# Reading an antibody interface on a Solirubrobacter cupin domain

The antibody Fv covers a patch of short strands and loops on a cupin domain from Solirubrobacter. The surface offers a run of mostly nonpolar side chains ending in a tryptophan, a glycine-phenylalanine-histidine loop, and basic residues near the C-terminus.

Target sequence: MAALTSPSRSDSVGYGVTLTFETLGADAPLRVRPWDDTLLRVIDGVIALRFDGEERLLSPGGEAIVPAGFHHTMCAVTGEARIVMGYRRAFKGAA

Starting Fv: VH: EVQLVESGGGLVQPGGSLRLSCAASGFSISDYFMHWVRQAPGKGLEWVASIFAGDGNTYYADSVKGRFTISADTSKNTAYLQMNSLRAEDTAVYYCARGGEDGHVMTFAYWGQGTLVTVSS VL: DIQMTQSPSSLSASVGDRVTITCRASQSISNYLAWYQQKPGKAPKLLIYSASKLQSGVPSRFSGSRSGTDFTLTISSLQPEDFATYYCQQHYDPPLTFGQGTKVEIK

A model of the two together, with the target as the first chain:
Amino acid sequence: MAALTSPSRSDSVGYGVTLTFETLGADAPLRVRPWDDTLLRVIDGVIALRFDGEERLLSPGGEAIVPAGFHHTMCAVTGEARIVMGYRRAFKGAA
Amino acid sequence: EVQLVESGGGLVQPGGSLRLSCAASGFSISDYFMHWVRQAPGKGLEWVASIFAGDGNTYYADSVKGRFTISADTSKNTAYLQMNSLRAEDTAVYYCARGGEDGHVMTFAYWGQGTLVTVSS
Amino acid sequence: DIQMTQSPSSLSASVGDRVTITCRASQSISNYLAWYQQKPGKAPKLLIYSASKLQSGVPSRFSGSRSGTDFTLTISSLQPEDFATYYCQQHYDPPLTFGQGTKVEIK
């Protein structure tokens, strides 16, 4: 029996989101997901997230979405940072 | 100037192997998707495989999964297609292509001249 | 898989004609559609991406449009160098798929 009384975990089961944990250093390799949005949250440290010509600094608890098909970089501003990421199939319908 | 030059095509028997190369210049292959697209004689275009060398992610058409392997060597700025267990229906001109910019990375923005692969007894 | 159906399969036209080629997707692909031109013995060349955006270096007589799942490539005034085969390609979802092509021939 799933622990449905734990509200934070029950909302991710129906969508198939896979969580990935990563430790970021100073290196900022280029990334792109062609068909998935990248949903991220900073657990520890501060990161610099760059995409679409902008740079955002995210501190712990900070969240961002990188749209599918966008090149981006992420690196720790100082020392190391830890993040959790989820990938969601991008919705590209007419709105 | 963006240039892509394919090589490695030729005549091979069914069940054989070939390795195609795509030498790129005018850009770094670590910054773009690289694609292989093929065209059988007198036929339309068929996507084969894609790689983003920056993160190593690869994608394949069902018709080639398990037989073909796309790879990249960023130090040589070259993409590769290793083709194993070749069949007559793999006979085609194989094009290398560079992907598009943000928002259309899975388009084929620049193409090489193509290299012919003939699979025949 | 997303199937792309082009029409017509071929057409004949004269220099100066307005030419329209259509492509229909088997499901919604938003505006993630590209058009390519291919001349005999040559590699394809990207003309239009994202349904209506002109690739760098492509003449302005080429345009693309979308209505639902129907996509149109228009050549406003056909030039001698435009006699070729045209392909649409969806860039929305794997596997990447092309239409079967439309051959534009001199009348």
């Amino acid at each position: 029996m799933a622990a449905l009384t734990s509200p934070s975990r029950s909302d991710s089961v129906g969508y198939g989101v896979t969580l990935t944990f990563e430790t970021l250093g100073a290196d900022a390799p280029l990334r792109v997901r062609p068909w998935d949005d990248t949903l991220l949250r900073v657990i520890d440290g501060v990161i610099a997230l760059r995409f679409d010509g902008e740079e955002r600094l995210l501190s712990p608890g900070g969240e961002a979405i990188v749209p599918a098909g966008f090149h981006h970089t992420m690196c720790a501003v100082t020392g190391e940072a830890r993040i959790v990421m989820g990938y969601r199939r991008a919705f590209k319908g007419a709105a | 100037e963006v240039q892509l030059v394919e090589s490695g095509g030729g005549l091979v028997q069914p069940g054989g192997s070939l390795r195609l190369s795509c030498a790129a210049s005018g850009f770094s292959i670590s910054d773009y998707f690289m694609h292989w697209v093929r065209q059988a004689p007198g036929k339309g275009l068929e996507w084969v495989a894609s790689i983003f060398a920056g993160d190593g992610n690869t994608y394949y058409a069902d018709s080639v999964k398990g037989r073909f392997t796309i790879s990249a060597d960023t130090s040589k700025n070259t993409a590769y297609l290793q083709m194993n267990s070749l069949r007559a229906e793999d006979t085609a001109v194989y094009y290398c292509a560079r992907g598009g910019e943000d928002g259309h990375v899975m388009t084929f923005a620049y193409w090489g001249q193509g290299t012919l692969v003939t699979v025949s007894s | 898989d997303i199937q792309m159906t082009q029409s017509p399969s071929s057409l004949s036209a004269s220099v100066g004609d307005r030419v329209t080629i259509t492509c229909r997707a088997s499901q919604s692909i938003s505006n993630y559609l590209a058009w390519y031109q291919q001349k005999p013995g040559k590699a394809p060349k990207l003309l239009i991406y994202s349904a209506s955006k002109l690739q760098s270096g492509v003449p302005s007589r080429f345009s693309g449009s979308r209505s639902g799942t129907d996509f149109t490539l228009t050549i406003s005034s056909l030039q001698p160098e435009d006699f070729a085969t045209y392909y649409c390609q969806q860039h929305y979802d794997p596997p990447l798929t092309f239409g079967q092509g439309t051959k534009v021939e001199i009348k």

All structures and binding effects here come from computation, not experiment. Binder residues are marked VH or VL and numbered sequentially along each chain, and unmarked residues belong to the target. Each variant is built on the best design so far and compared with it.

## 1. VH D102N and VL S30T

With VH D102N and VL S30T, predicted binding is reduced. VH D102, in CDR-H3, lies against F70 and hydrogen-bonds to H71, including its backbone, while VL S30 only grazes K92. The variant cannot be placed reliably on the target. Asparagine keeps the size of aspartate but loses the charge and turns an acceptor into a donor, which may upset the H71 bonds, though the VL replacement could also contribute. Neither is kept.

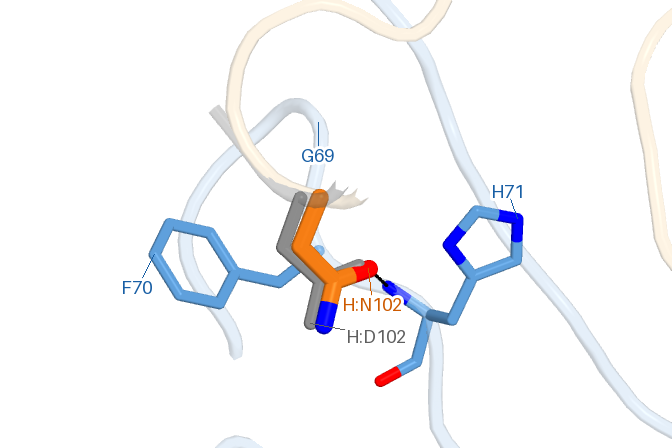
VH D102N beside target G69, F70 and H71, with the old side chain gray, the new one orange and the target's residues blue. The close-ups each come from a single predicted structure, whose polar contacts are dashed; some don't hold up in repeat predictions, and the text doesn't count them.

## 2. VH N57G

VH N57G leaves predicted binding essentially unchanged. The CDR-H2 asparagine only brushes R33, and glycine makes no lasting contact, while nearby VH D55 gains a hydrogen bond to the V32 backbone. This side chain appears to contribute little, and the starting design stays in place.

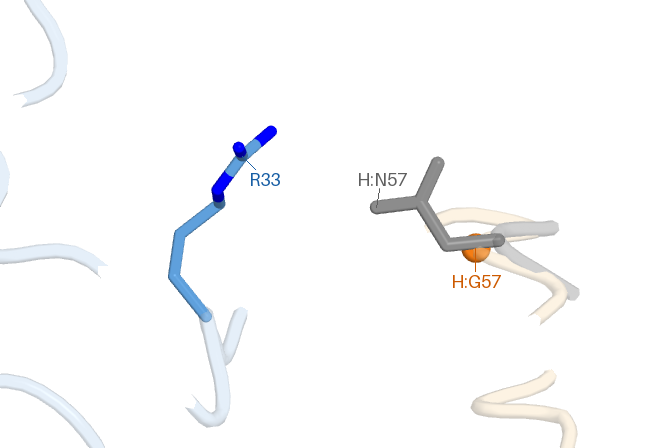
VH N57G with target R33.

## 3. VH D102F and VL D93E

Combining VH D102F with VL D93E is expected to reduce affinity sharply. Phenylalanine cannot make the aspartate's side-chain hydrogen bonds at H71. In CDR-L3, VL D93 forms a salt bridge with R89, and glutamate keeps that charge on a longer arm. No trustworthy pose emerges to show whether the bridge survives or which replacement does the harm. Both are dropped.

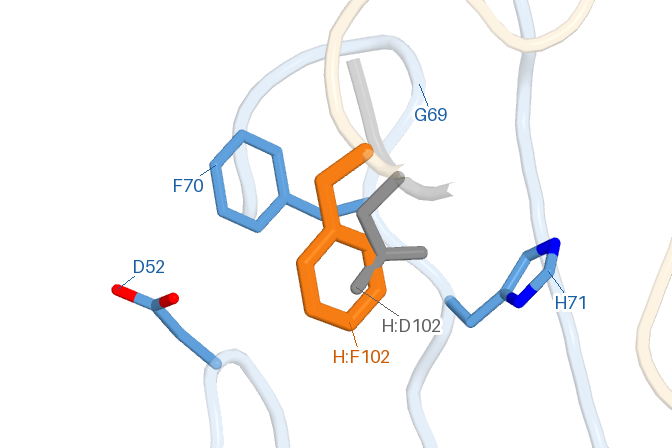
VH D102F among target D52, G69, F70 and H71.

## 4. VH D102R

VH D102R on its own is expected to give a much weaker binder. A short acceptor suited to H71 becomes a long, positive donor, and the binding mode becomes uncertain. The loss belongs to this position alone, which suggests that the site needs the aspartate's compact shape, its hydrogen bonds or both.

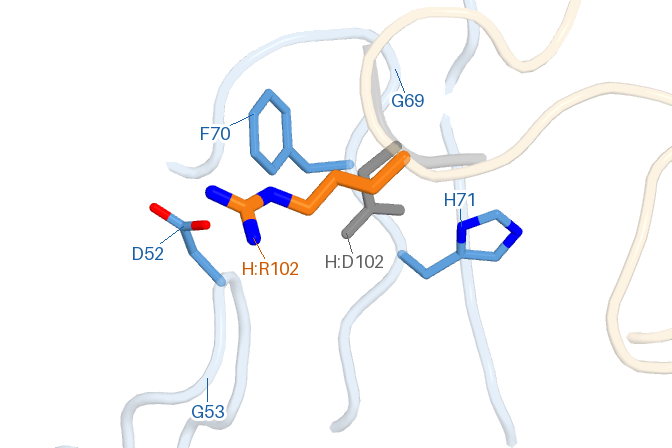
VH D102R, laid onto the earlier design's pose, with target D52, G53, G69, F70 and H71.

## 5. VH Y59K

The modelled interface deteriorates with VH Y59K. The CDR-H2 tyrosine rests against P34 and W35, two rings that suit a flat aromatic partner. Lysine is flexible and charged and probably covers them poorly, although the variant's pose is too doubtful to confirm that. Tyrosine stays.

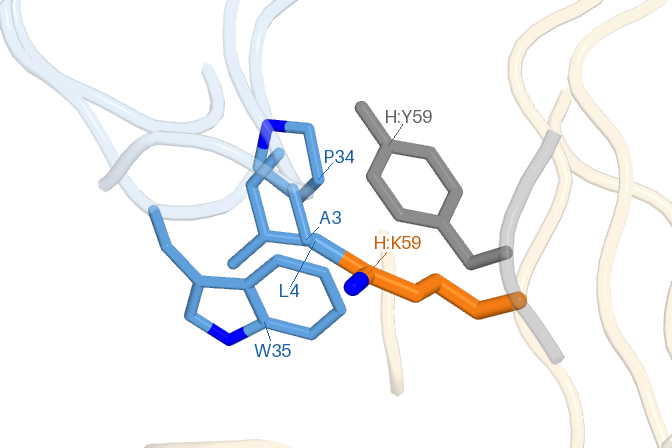
VH Y59K with target A3, L4, P34 and W35.

## 6. VH D102W and VL S30T

Predicted binding is greatly reduced when VH D102W accompanies VL S30T. The contacts at stake are again those with F70 and H71 and the glancing one with K92, and no dependable complex is obtained. Both this pair and the milder variant 1 include VL S30T, so the bulky indole plausibly accounts for the steeper loss. The pair is discarded.

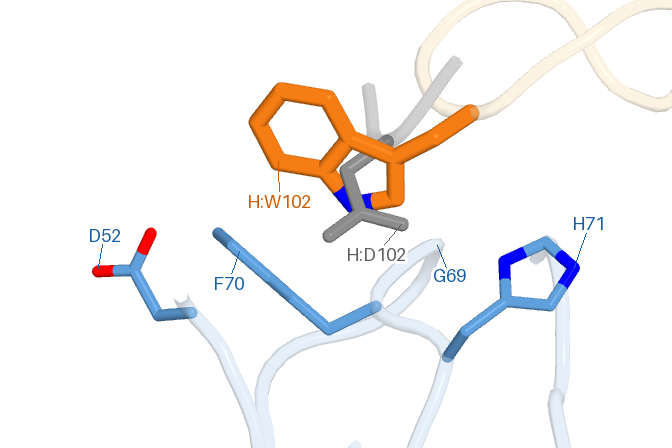
VH D102W among target D52, G69, F70 and H71.

## 7. VH V105P

With VH V105P, predicted binding stays about the same. Valine at this CDR-H3 position touches V32, P34 and G69, and proline keeps the last two. Either small nonpolar side chain seems adequate here, but with no clear gain the valine remains.

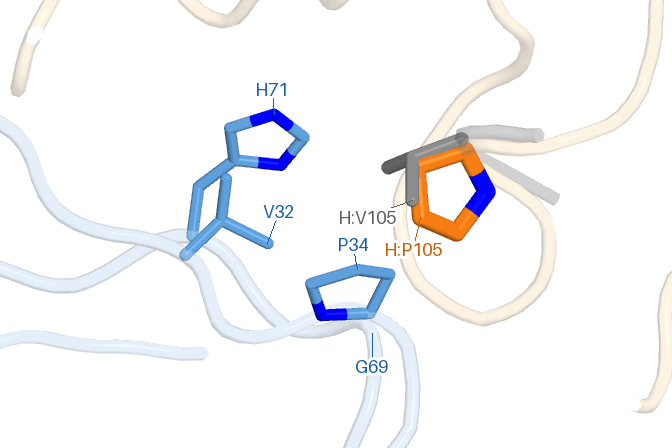
VH V105P with target V32, P34, G69 and H71.

## 8. VL P94R

VL P94R is expected to enhance affinity greatly. Proline in this CDR-L3 position lies against W35, and so does arginine, so the contacts alone do not explain the gain. Arginine can lay its long chain and flat cationic tip along an indole, and removing proline frees the backbone, but both explanations are conjecture. This becomes the best design so far.

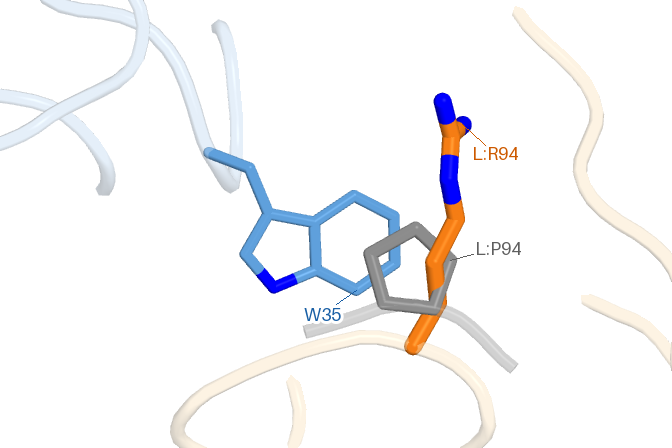
VL P94R with target W35.

## 9. VH D102S and VL R94M

Introducing VH D102S with VL R94M makes the modelled interface deteriorate badly, and the Fv has no reliable placement. Serine is probably too short to reproduce the aspartate's bonds to H71, while methionine offers W35 a long side chain without the charge. Both positions have already mattered individually, so the loss cannot be assigned to either. Neither replacement is retained.

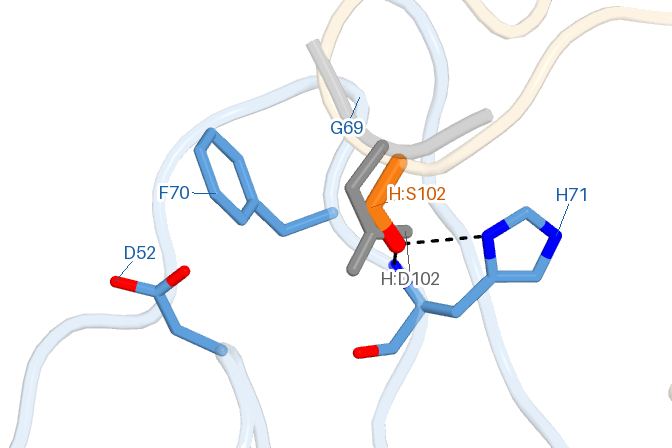
VH D102S among target D52, G69, F70 and H71.

## 10. VH G103R and VL Y92F

Together, VH G103R and VL Y92F improve predicted binding. VH G103 makes a backbone-to-backbone hydrogen bond with G69. Arginine preserves it, packs against F70 and reaches D52 to form a salt bridge. At VL 92, phenylalanine keeps the tyrosine's backbone bond to W35 and its packing on K92. The new arginine contacts are the likelier source of the gain, but neither replacement is tested alone. Both join VL R94 in the best design so far.

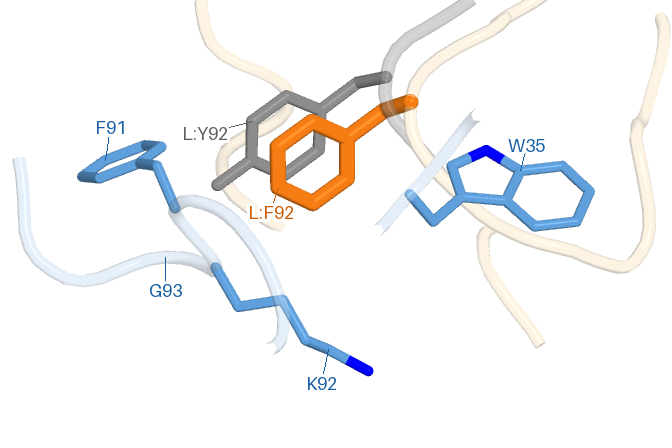
VL Y92F with target W35, F91, K92 and G93.

## 11. VL R94P and VL L96A

The variant carrying VL R94P and VL L96A is expected to be a far weaker binder. Both original side chains sit against W35, with the arginine also close to the like-charged R89. Restoring proline and trimming leucine to a methyl group plausibly strips cover from the tryptophan, though no credible pose is available to show it. Arginine and leucine both stay.

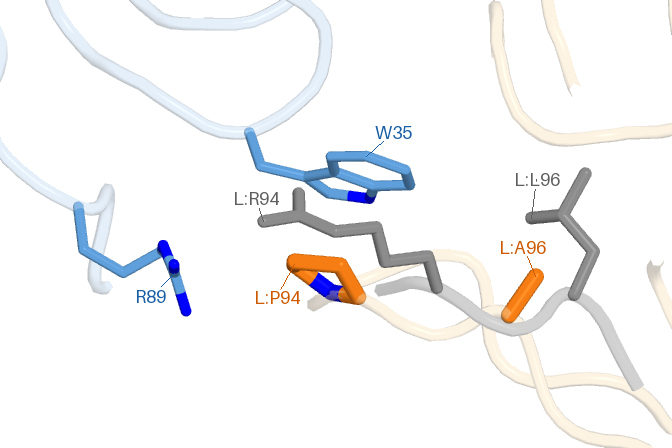
VL R94P and VL L96A with target W35 and R89.

## 12. VL F92M

Predicted binding is about unchanged by VL F92M. The backbone hydrogen bond to W35 persists, side-chain packing moves from K92 to F91, and VL Y32 also picks up F91. A main-chain bond needs no particular side chain, which may help explain why tyrosine, phenylalanine and methionine all fit. Phenylalanine is kept.

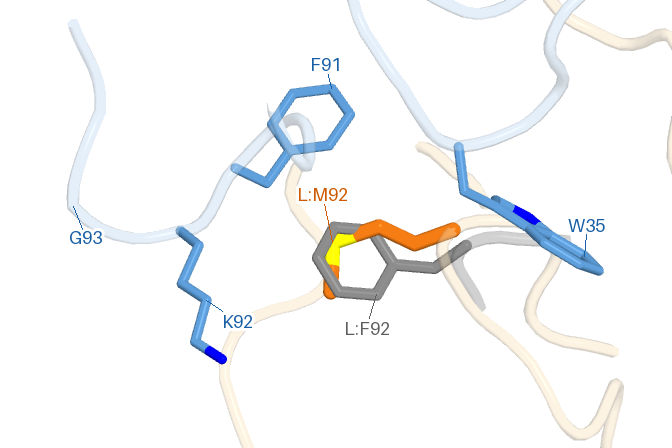
VL F92M with target W35, F91, K92 and G93.

## 13. VH D102M

A large drop in affinity is expected from VH D102M, which leaves the pose unresolved. Methionine could in principle pack on F70, but it is a poor substitute for a carboxylate at H71. Every variant that replaces this aspartate, whether with a polar, aromatic, basic or aliphatic residue, has lost ground. Its short, charged hydrogen-bonding group seems to be what matters, and it stays.

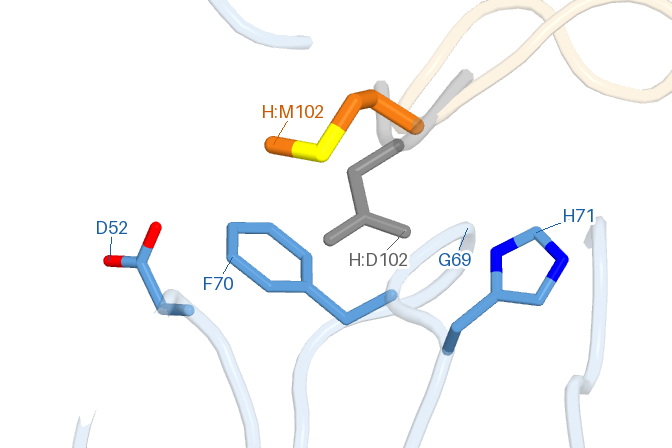
VH D102M among target D52, G69, F70 and H71.

## 14. VH G100N

With VH G100N, the modelled interface deteriorates markedly. This CDR-H3 glycine is only in marginal contact with H71, and asparagine finds no stable partner on the target. Meanwhile VH V105 loses its contact with G69. That change further along the loop suggests that the added side chain disturbs the shape of CDR-H3, and the replacement is dropped.

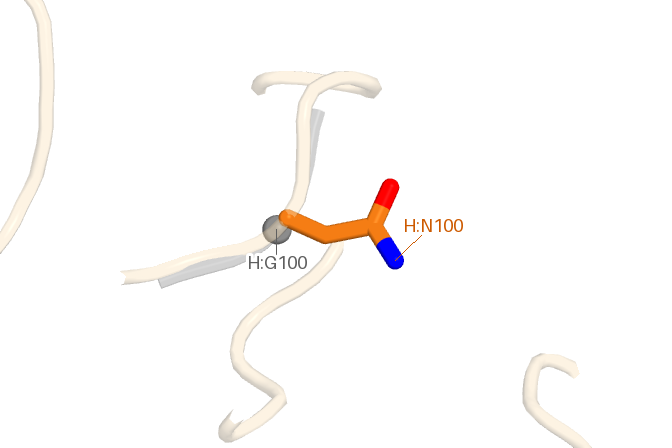
VH G100N, with the old binder laid onto the new pose and no target residue close enough to be drawn.

## 15. VH F52I

VH F52I is expected to reduce affinity. The CDR-H2 phenylalanine spans L30, R31, V32 and H71, linking two segments of the target, whereas isoleucine reaches only V32. Hydrophobicity alone seems insufficient where a broad ring can cover several residues at once, so phenylalanine stays.

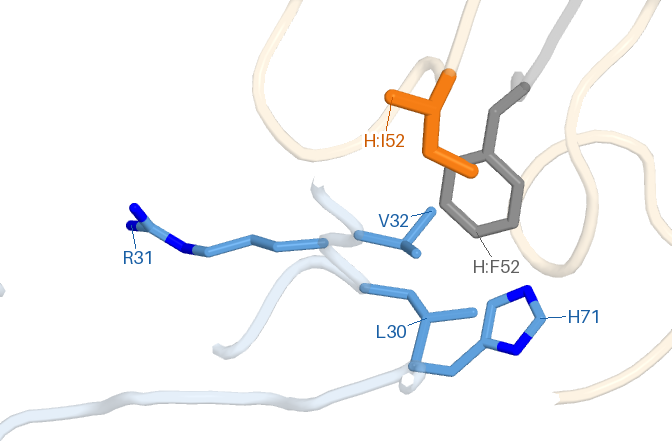
VH F52I with target L30, R31, V32 and H71.

## 16. VH G100S

Predicted binding falls steeply with VH G100S. Serine gives up the glycine's faint touch on H71 and makes no persistent contact of its own. VH D31 loses its backbone hydrogen bond to H71, and VH D102 loses both its F70 packing and its bond to the H71 backbone. A new salt bridge between VL R94 and D36 does not compensate. Since asparagine is also costly, the loop probably needs glycine's small size or backbone freedom, and glycine is retained.

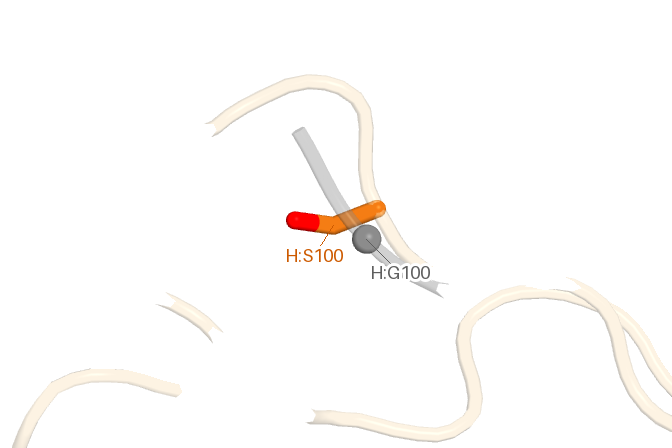
VH G100S, with the old binder laid onto the new pose and no target residue near enough to show.

## 17. VL R94P

Reverting with VL R94P alone is expected to yield a much weaker binder, and its placement is uncertain. Arginine's packing on W35 apparently outweighs any repulsion from nearby R89, so it stays. This agrees with variant 8. It also shows that the reversion is enough to cause a loss like that of variant 11, leaving the cost of VL L96A unknown.

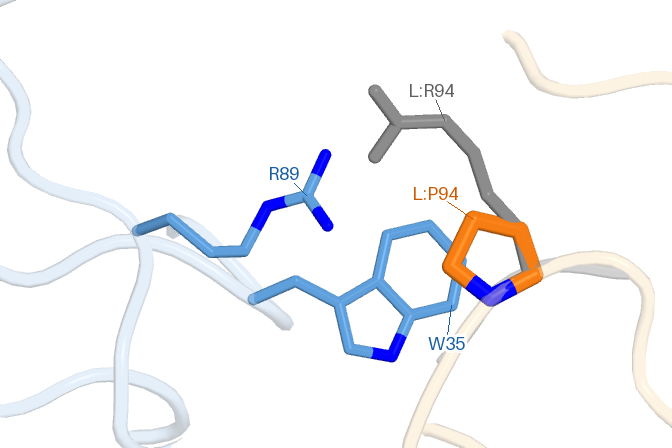
VL R94P, laid onto the earlier design's pose, with target W35 and R89.

## 18. VH G54S

The modelled interface improves with VH G54S. Glycine at this CDR-H2 position only skims P29 and L30. Serine packs against L30 and hydrogen-bonds to its backbone, as a small polar side chain can when target main chain lies within reach. The replacement is carried forward.

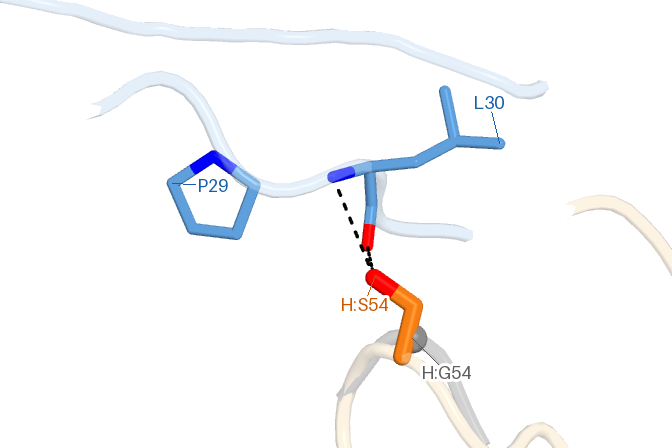
VH G54S with target P29 and L30.

## The best design and what the target wants

Variant 18 is the best design overall, combining VH G54S, VH G103R, VL Y92F and VL P94R. Its interface is modelled with confidence, and its predicted binding is much improved over the start.

Final Fv: VH: EVQLVESGGGLVQPGGSLRLSCAASGFSISDYFMHWVRQAPGKGLEWVASIFASDGNTYYADSVKGRFTISADTSKNTAYLQMNSLRAEDTAVYYCARGGEDRHVMTFAYWGQGTLVTVSS VL: DIQMTQSPSSLSASVGDRVTITCRASQSISNYLAWYQQKPGKAPKLLIYSASKLQSGVPSRFSGSRSGTDFTLTISSLQPEDFATYYCQQHFDRPLTFGQGTKVEIK

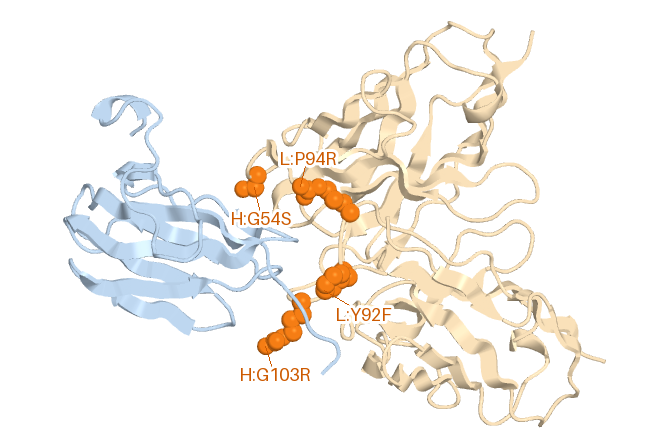
The whole final complex, with the target pale blue, the binder pale orange and the side chains that differ from the start as orange spheres.

Around the G69 to H71 loop, the predictions favor aspartate at VH 102 for hydrogen bonding and glycine at VH 100, probably for loop shape. Arginine at VH 103 adds reach to D52, although its benefit is seen only together with VL Y92F.

Along L30 to W35, they favor aromatic rings at VH 52 and VH 59, serine at VH 54 for the L30 backbone, and arginine at VL 94 against W35. VH F33, VH M106 and VL L96 supply further nonpolar packing and VL D93 pairs with R89, but none of these is tested alone.

VH 57, VH 105 and VL 92 tolerate the alternatives tried. The changes the predictions argue against are replacing VH D102, adding a side chain at VH 100, giving up either CDR-H2 ring and returning VL 94 to proline.